# Side-chain choices in a nanobody against a putative pterin-4-alpha-carbinolamine dehydratase

The target is a putative pterin-4-alpha-carbinolamine dehydratase from Rhodospirillales, possibly one domain of it.

Target sequence: MSDRLVGAHRQTALKELHGWSEVLERDAIRKTYHFADFPAAWGFMNQVALLAEKTGHHPEWFNDLGRVEVILYTRSADAVTPADIEFAHRLDQMAPLHDR

The binder is a nanobody, numbered sequentially along its chain.

Starting sequence: EVQLVESGGGLVQPGGSLRLSCAASGRTFNTIYMGWYRQAPGKGRELVAGIFSSTGLKGYADSVKGRFTISRDNAKNTLYLQMNSLRPEDTAVYYCAFWVAPGPGSRDPFTIYWGQGTLVTVSS

The predicted pose of the binder on its target:
Amino acid sequence: MSDRLVGAHRQTALKELHGWSEVLERDAIRKTYHFADFPAAWGFMNQVALLAEKTGHHPEWFNDLGRVEVILYTRSADAVTPADIEFAHRLDQMAPLHDR
Amino acid sequence: EVQLVESGGGLVQPGGSLRLSCAASGRTFNTIYMGWYRQAPGKGRELVAGIFSSTGLKGYADSVKGRFTISRDNAKNTLYLQMNSLRPEDTAVYYCAFWVAPGPGSRDPFTIYWGQGTLVTVSS
Repeated sequence: MSDRLVGAHRQTALKELHGWSEVLERDAIRKTYHFADFPAAWGFMNQVALLAEKTGHHPEWFNDLGRVEVILYTRSADAVTPADIEFAHRLDQMAPLHDR
Repeated sequence: EVQLVESGGGLVQPGGSLRLSCAASGRTFNTIYMGWYRQAPGKGRELVAGIFSSTGLKGYADSVKGRFTISRDNAKNTLYLQMNSLRPEDTAVYYCAFWVAPGPGSRDPFTIYWGQGTLVTVSS
């Protein structure tokens, strides 16, 4: 509960993240990445998988060809925490503007 | 292992100012988020302000926005909270927290290290 990001701080953090939105009826955030083709999407997913193992933070995700849908929340808090925002920023750095 | 020591609390009149400091030591290089929390008598601990390590983005609770400023000095490994225009409802024990990412293979995305707290009393 003290781990949950709420209020104005949450809104400021989400505003800084481009393309991330709240999931309806869940305390989680989501983004869909669009890549030119499957190899590009797969490359992104492999980089994210390595980051997930390094940081202990694993997304829920779905891939269909060049499309990758990512959902983030902190399982131990059952909510969005600062860790989810930090991870989202890292993902955006792996998928720069041309793939958004 | 991270150790945090807060200082700067005290008694102050409404409208006054205080500056809190949080000196961090130990393995702080994997810190992903730093924040100030407070716990008023009979209430839960709440996040007051925080800084994301990678971007430097700062955020504030609605109740303190415009009055409090969080900052950090990376060379001194110290987190600050400048508190201006203090009100009686700001009375609380203030805690510093560092969110530290675990090493490879962990299933938890962070460990939160807490200081012992510093009391701020705003009373006429």

The site spans helical surfaces around target H9, E16 and P82–Q93, with loops carrying D3, H57 and T74. All structures and binding effects here come from computation, and none is an experimental measurement. Each mutant carries replacements in the binder and is compared with the parent sequence, the best design so far.

## I32→P/L57→N

Problem: What follows from I32→P in CDR1 with L57→N in CDR2?

Solution: The mutant ranks far worse and has no reliable docking arrangement. Binder I32 originally rests against target A83, and L57 against target T12, A13 and E16. Proline's backbone restriction or asparagine's polarity could be responsible.

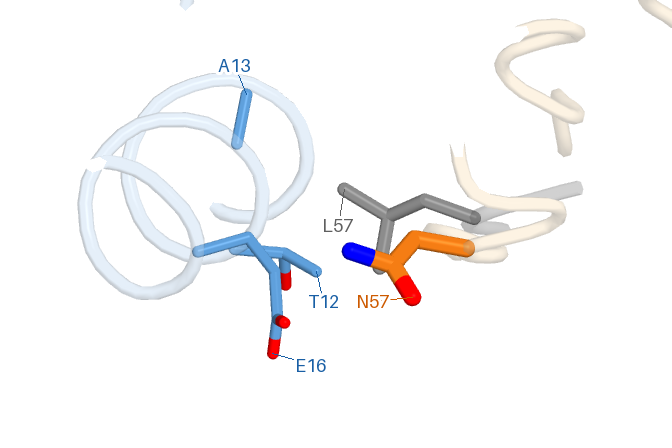
L57→N beside target T12, A13 and E16, with the old side chain gray, the new orange and target residues blue. Only one of the repeated predictions is pictured each time, with dashes for its possible hydrogen bonds; a bond that most other predictions lack is treated as absent in the text.

## I32→A/I112→V

Problem: How does I32→A fare with I112→V in CDR3?

Solution: The pair is predicted to be very damaging, and docking becomes uncertain. Both side chains shrink. Binder I112 only grazes target D3, so reduced cover over target A83 at position 32 is the likelier cause.

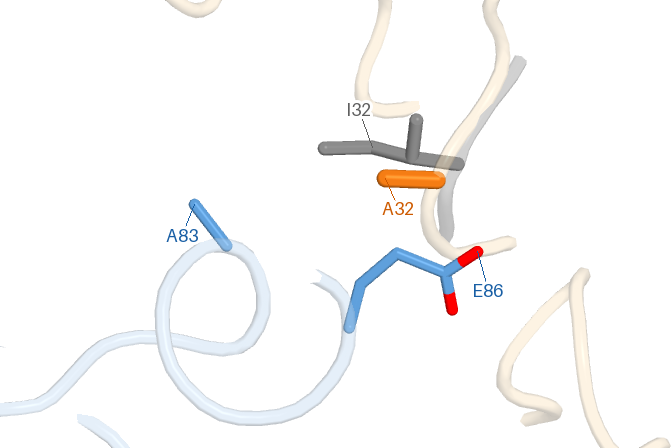
I32→A near target A83 and E86.

## F52→I/G59→W

Problem: What do F52→I/G59→W do in CDR2?

Solution: A much weaker binder is expected, with no dependable placement. Isoleucine removes the ring that meets target H9, A13, P82 and I85, while tryptophan may crowd target H9, which glycine just brushes.

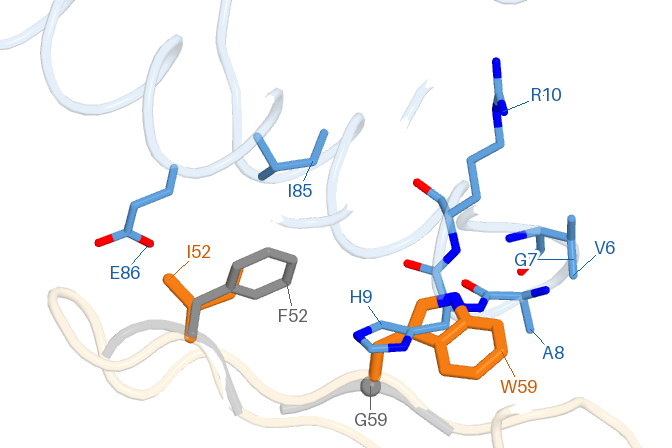
F52→I/G59→W overlaid on the earlier pose, near target H9, I85 and E86.

## F52→Y/S53→I

Problem: And what of F52→Y/S53→I, also in CDR2?

Solution: This mutant ranks far worse, its position unresolved. Tyrosine brings a hydroxyl to a largely nonpolar patch, and isoleucine adds bulk where serine skims target E86. Either could disturb the fit.

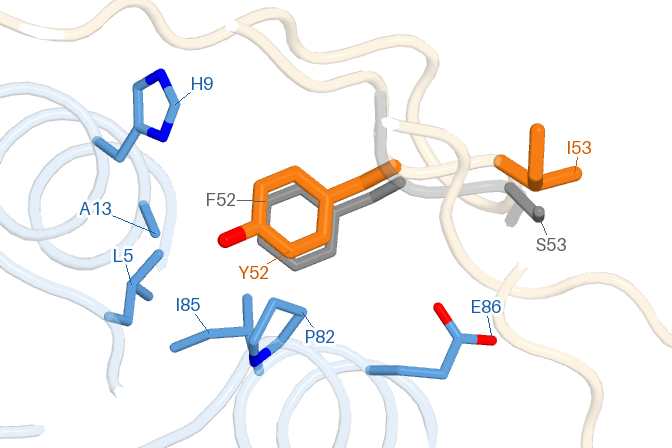
F52→Y/S53→I near target H9, P82, I85 and E86.

## G50→P/S54→T/G103→F/S106→G

Problem: How do G50→P/S54→T in CDR2 combine with G103→F/S106→G in CDR3?

Solution: They are expected to reduce affinity sharply, and no convincing complex emerges. Binder S54 originally hydrogen-bonds to target E86, while the others make marginal contact. Exchanging glycines and introducing proline may reshape the loops.

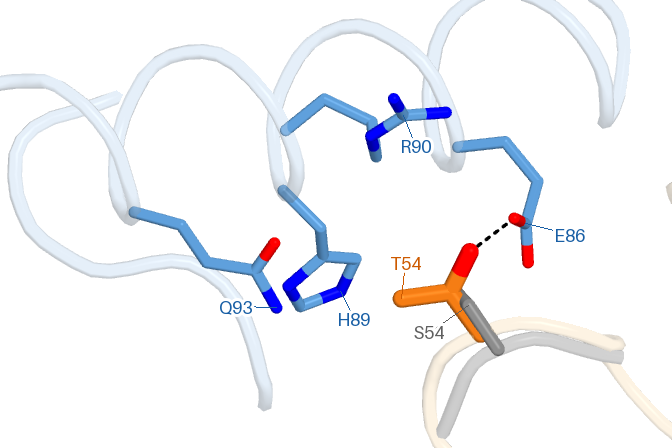
S54→T near target E86, H89, R90 and Q93.

## Y33→M/S106→G

Problem: What happens with Y33→M in CDR1 and S106→G in CDR3?

Solution: The prediction is severe damage, with no trustworthy pose. Binder Y33 hydrogen-bonds to target H9 and touches P82; methionine lacks both its ring and hydroxyl. Glycine at peripheral position 106 may also loosen CDR3.

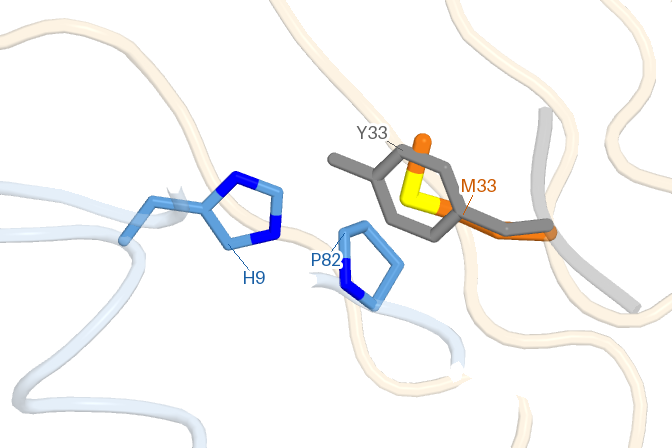
Y33→M near target H9 and P82.

## Y33→R/G50→E

Problem: What is the effect of Y33→R with G50→E in CDR2?

Solution: The mutant ranks far worse and cannot be placed reliably. Both positions face target H9, where two long, charged side chains may be hard to bury.

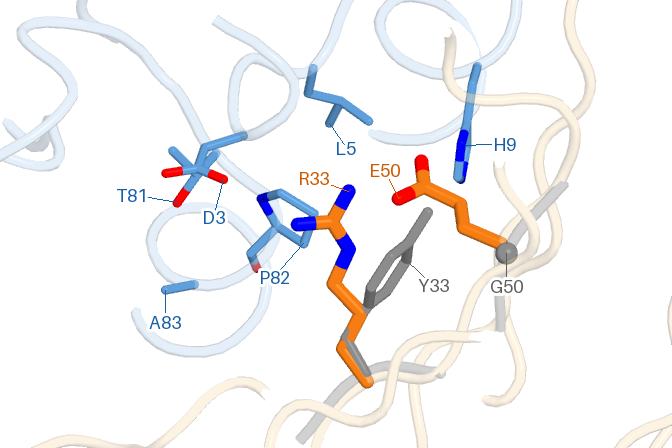
Y33→R/G50→E overlaid on the earlier pose, near target H9 and P82.

## S54→R/A101→E

Problem: How does S54→R in CDR2 fare with A101→E in CDR3?

Solution: The pair is predicted to be advantageous and becomes the parent sequence. Binder R54 trades serine's hydrogen bonds to target E86 for a salt bridge, touches H89 and hydrogen-bonds to Q93. Binder E101, where alanine had no steady contact, meets target T55 and forms a salt bridge with R90. That may offset the repulsion between binder R54 and target R90, though neither replacement is tested alone.

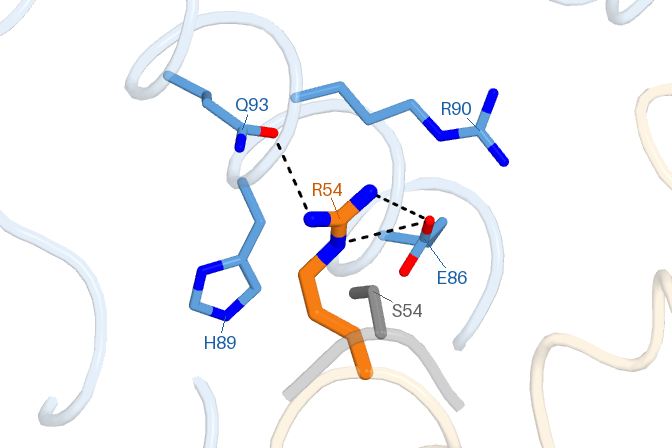
S54→R near target E86, H89, R90 and Q93.

## F52→V/L57→Y

Problem: What comes of F52→V/L57→Y in CDR2?

Solution: Much weaker binding is expected, and the docking is again uncertain. Valine probably cannot cover target P82 and I85 as phenylalanine does, and tyrosine may be too bulky beside target A13 and E16.

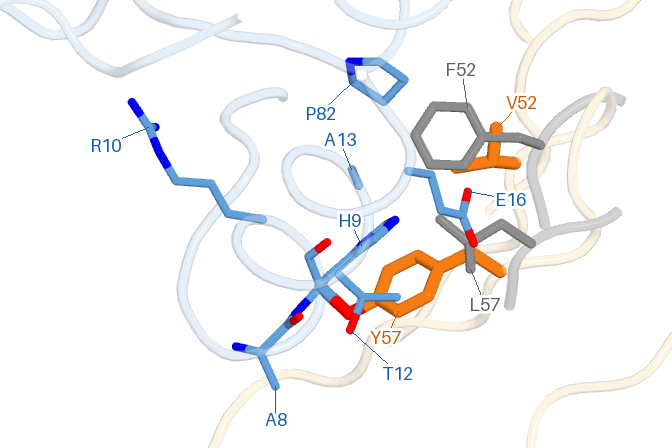
F52→V/L57→Y near target H9, A13, E16 and P82.

## L57→I/P102→G

Problem: What do L57→I in CDR2 and P102→G in CDR3 bring?

Solution: The mutant ranks better and is carried forward. Binder I57 keeps target E16 but releases T12 and A13, while position 102 still only grazes target K54 and T55. Binder L47 and Y60 regain contact with target H9, and binder P109 leaves target T74 and A83. These mixed shifts do not clearly explain the gain.

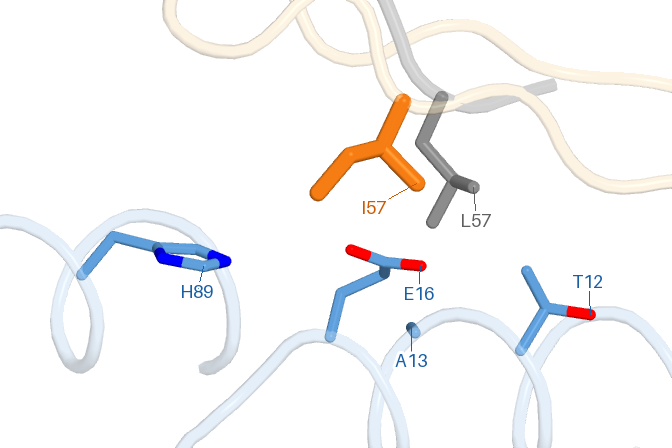
L57→I near target T12, A13, E16 and H89.

## S53→P/K58→T/F110→Y/I112→V

Problem: How do S53→P/K58→T in CDR2 combine with F110→Y/I112→V in CDR3?

Solution: They are expected to enhance affinity, giving the next parent sequence. Binder Y110 keeps phenylalanine's contacts with target T74 and A83 and adds a hydrogen bond to D3. The other three touch little or nothing. Binder F52 shifts from target H9 and A13 toward E86, and binder I57 reaches target H89. The hydroxyl is a plausible contributor, but its effect is not isolated.

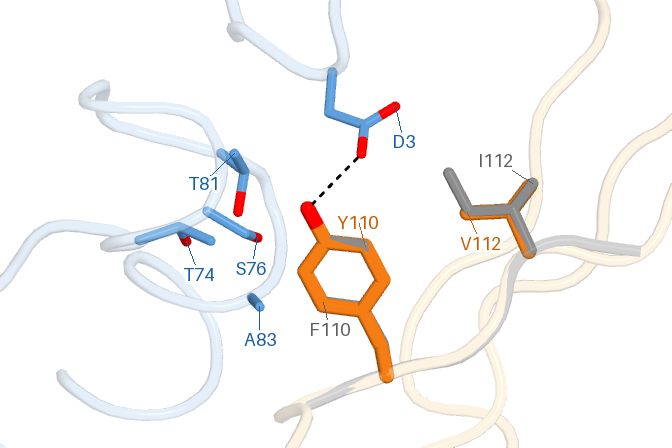
F110→Y/I112→V near target D3, T74 and A83.

## G50→T/R54→L/W99→Y/P109→D

Problem: What follows from G50→T/R54→L in CDR2 with W99→Y/P109→D in CDR3?

Solution: The mutant ranks far worse. Binder L54 loses the salt bridge to target E86 and the hydrogen bond to Q93, Y99 releases target T81, and binder Y33 loses its bond to target H9. New hydrogen bonds from Y99 to target D3, and from D109 to target H57 and S76, apparently cannot compensate.

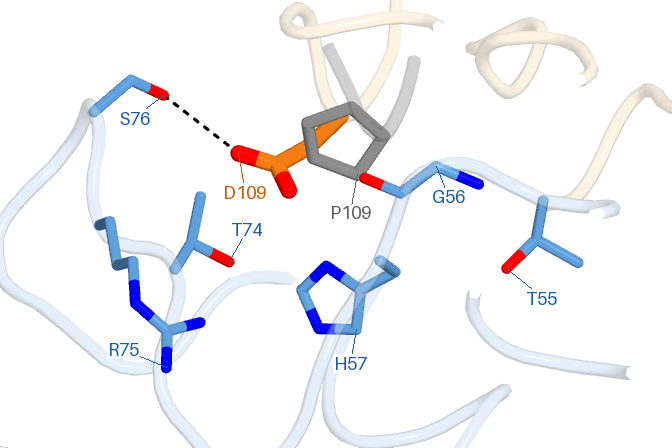
P109→D near target H57, T74 and S76.

## I32→L/Y33→H

Problem: How does CDR1 respond to I32→L/Y33→H?

Solution: A weaker binder is expected. Binder L32 still meets target A83 and E86. H33 keeps the hydrogen bond to target H9 and contact with P82, but no longer lies against H9. The smaller ring may fill this space less well.

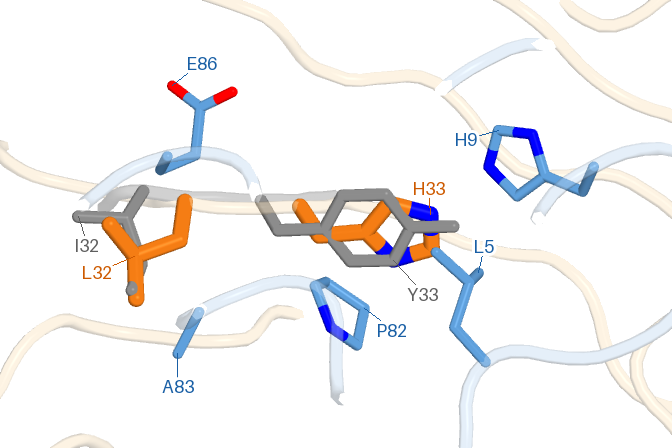
I32→L/Y33→H near target H9, P82, A83 and E86.

## I57→S/W99→F

Problem: What is the effect of I57→S in CDR2 with W99→F in CDR3?

Solution: The pair is predicted to be damaging. Binder S57 hydrogen-bonds to target E16 but gives up H89, and F99 keeps target D3 and P82 but loses T81. An exposed hydrogen bond probably repays little of the lost packing.

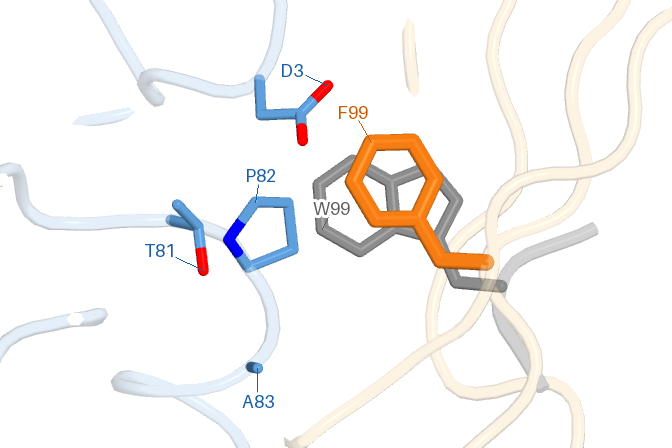
W99→F near target D3, T81 and P82.

## F52→V/R54→Y/I57→Y/G102→Q

Problem: What happens when F52→V/R54→Y/I57→Y in CDR2 join G102→Q in CDR3?

Solution: Affinity is expected to fall steeply. Binder V52 loses target P82 and I85, and Y54 rests on target R90 without arginine's bonds to E86 and Q93. Y57 hydrogen-bonds to the backbone of target A13 but leaves H89, while Q102 remains peripheral. Both nonpolar packing and charge pairing seem to suffer.

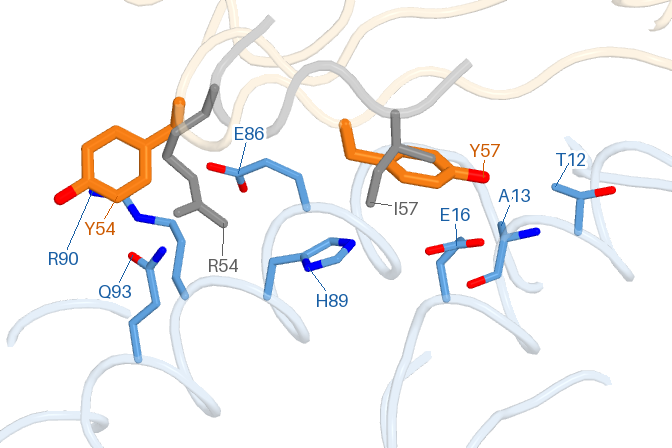
R54→Y/I57→Y near target A13, E16, E86 and R90.

## R54→H/Y110→L

Problem: How does R54→H in CDR2 fare with Y110→L in CDR3?

Solution: This mutant ranks far worse. Binder H54 hydrogen-bonds to target E86, but the salt bridge and the bond to Q93 disappear. L110 loses target D3 and T74 and only skims A83. Both side chains probably lack the necessary reach.

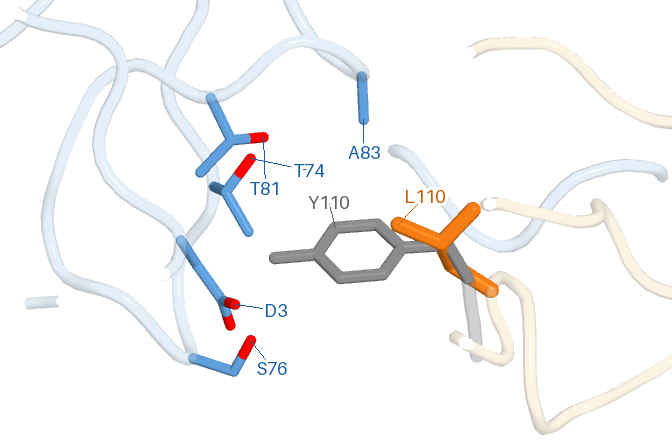
Y110→L near target D3, T74 and A83.

## G50→H/I57→V

Problem: What do G50→H/I57→V do in CDR2?

Solution: They are expected to reduce affinity. Binder H50 presses against target H9, which gains backbone hydrogen bonds from binder L47 and A61 but loses its bond with binder Y33. V57 keeps target E16 but loses H89. Crowding at 50 or shorter reach at 57 could explain the result.

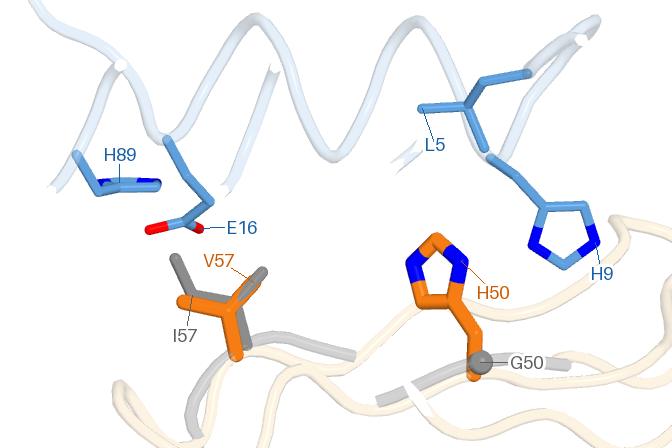
G50→H/I57→V near target H9, E16 and H89.

## G59→R/Y110→F

Problem: What comes of G59→R in CDR2 with Y110→F in CDR3?

Solution: The pair is predicted to be very damaging. Binder R59 lies along target A8, H9 and T12, hydrogen-bonding to T12 and the A8 backbone. F110 keeps its neighbours and adds target T81, but loses the hydrogen bond to D3. That loss, or strain at a former glycine, may outweigh the added contacts.

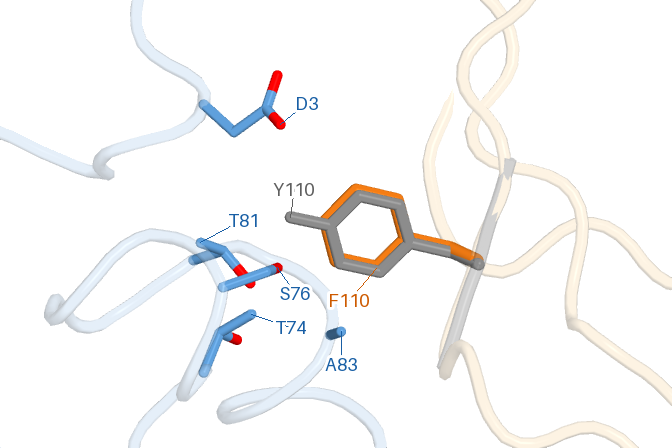
Y110→F near target D3, T74, T81 and A83.

## The resulting design

The best design carries S53→P/S54→R/L57→I/K58→T/A101→E/P102→G/F110→Y/I112→V. It ranks far better than the start, and its interface is predicted with confidence.

Final sequence: EVQLVESGGGLVQPGGSLRLSCAASGRTFNTIYMGWYRQAPGKGRELVAGIFPRTGITGYADSVKGRFTISRDNAKNTLYLQMNSLRPEDTAVYYCAFWVEGGPGSRDPYTVYWGQGTLVTVSS

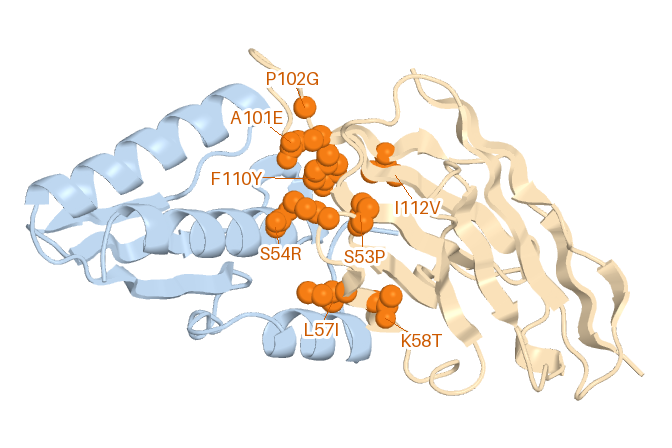
The final complex, with the target pale blue, the binder pale orange and side chains differing from the start as orange spheres.

## What this target wants from a binder

Since replacements always come in groups, preferences at single positions remain inferences. The predictions favor an aromatic centre around target P82: binder Y33 bonding to target H9, F52 covering target I85, and W99 reaching target D3 and T81. Beside it, they favor branched nonpolar side chains, with binder I32 on target A83 and I57 between target E16 and H89.

At the edges they favor matched polar groups: binder R54 for target E86 and Q93, E101 for target R90, and Y110 for target D3.

The predictions argue against shrinking the aromatic side chains, removing the charge at binder position 54, or replacing binder G50 and G59 beside target H9. Extra hydrogen bonds do not appear to repay the loss of these features.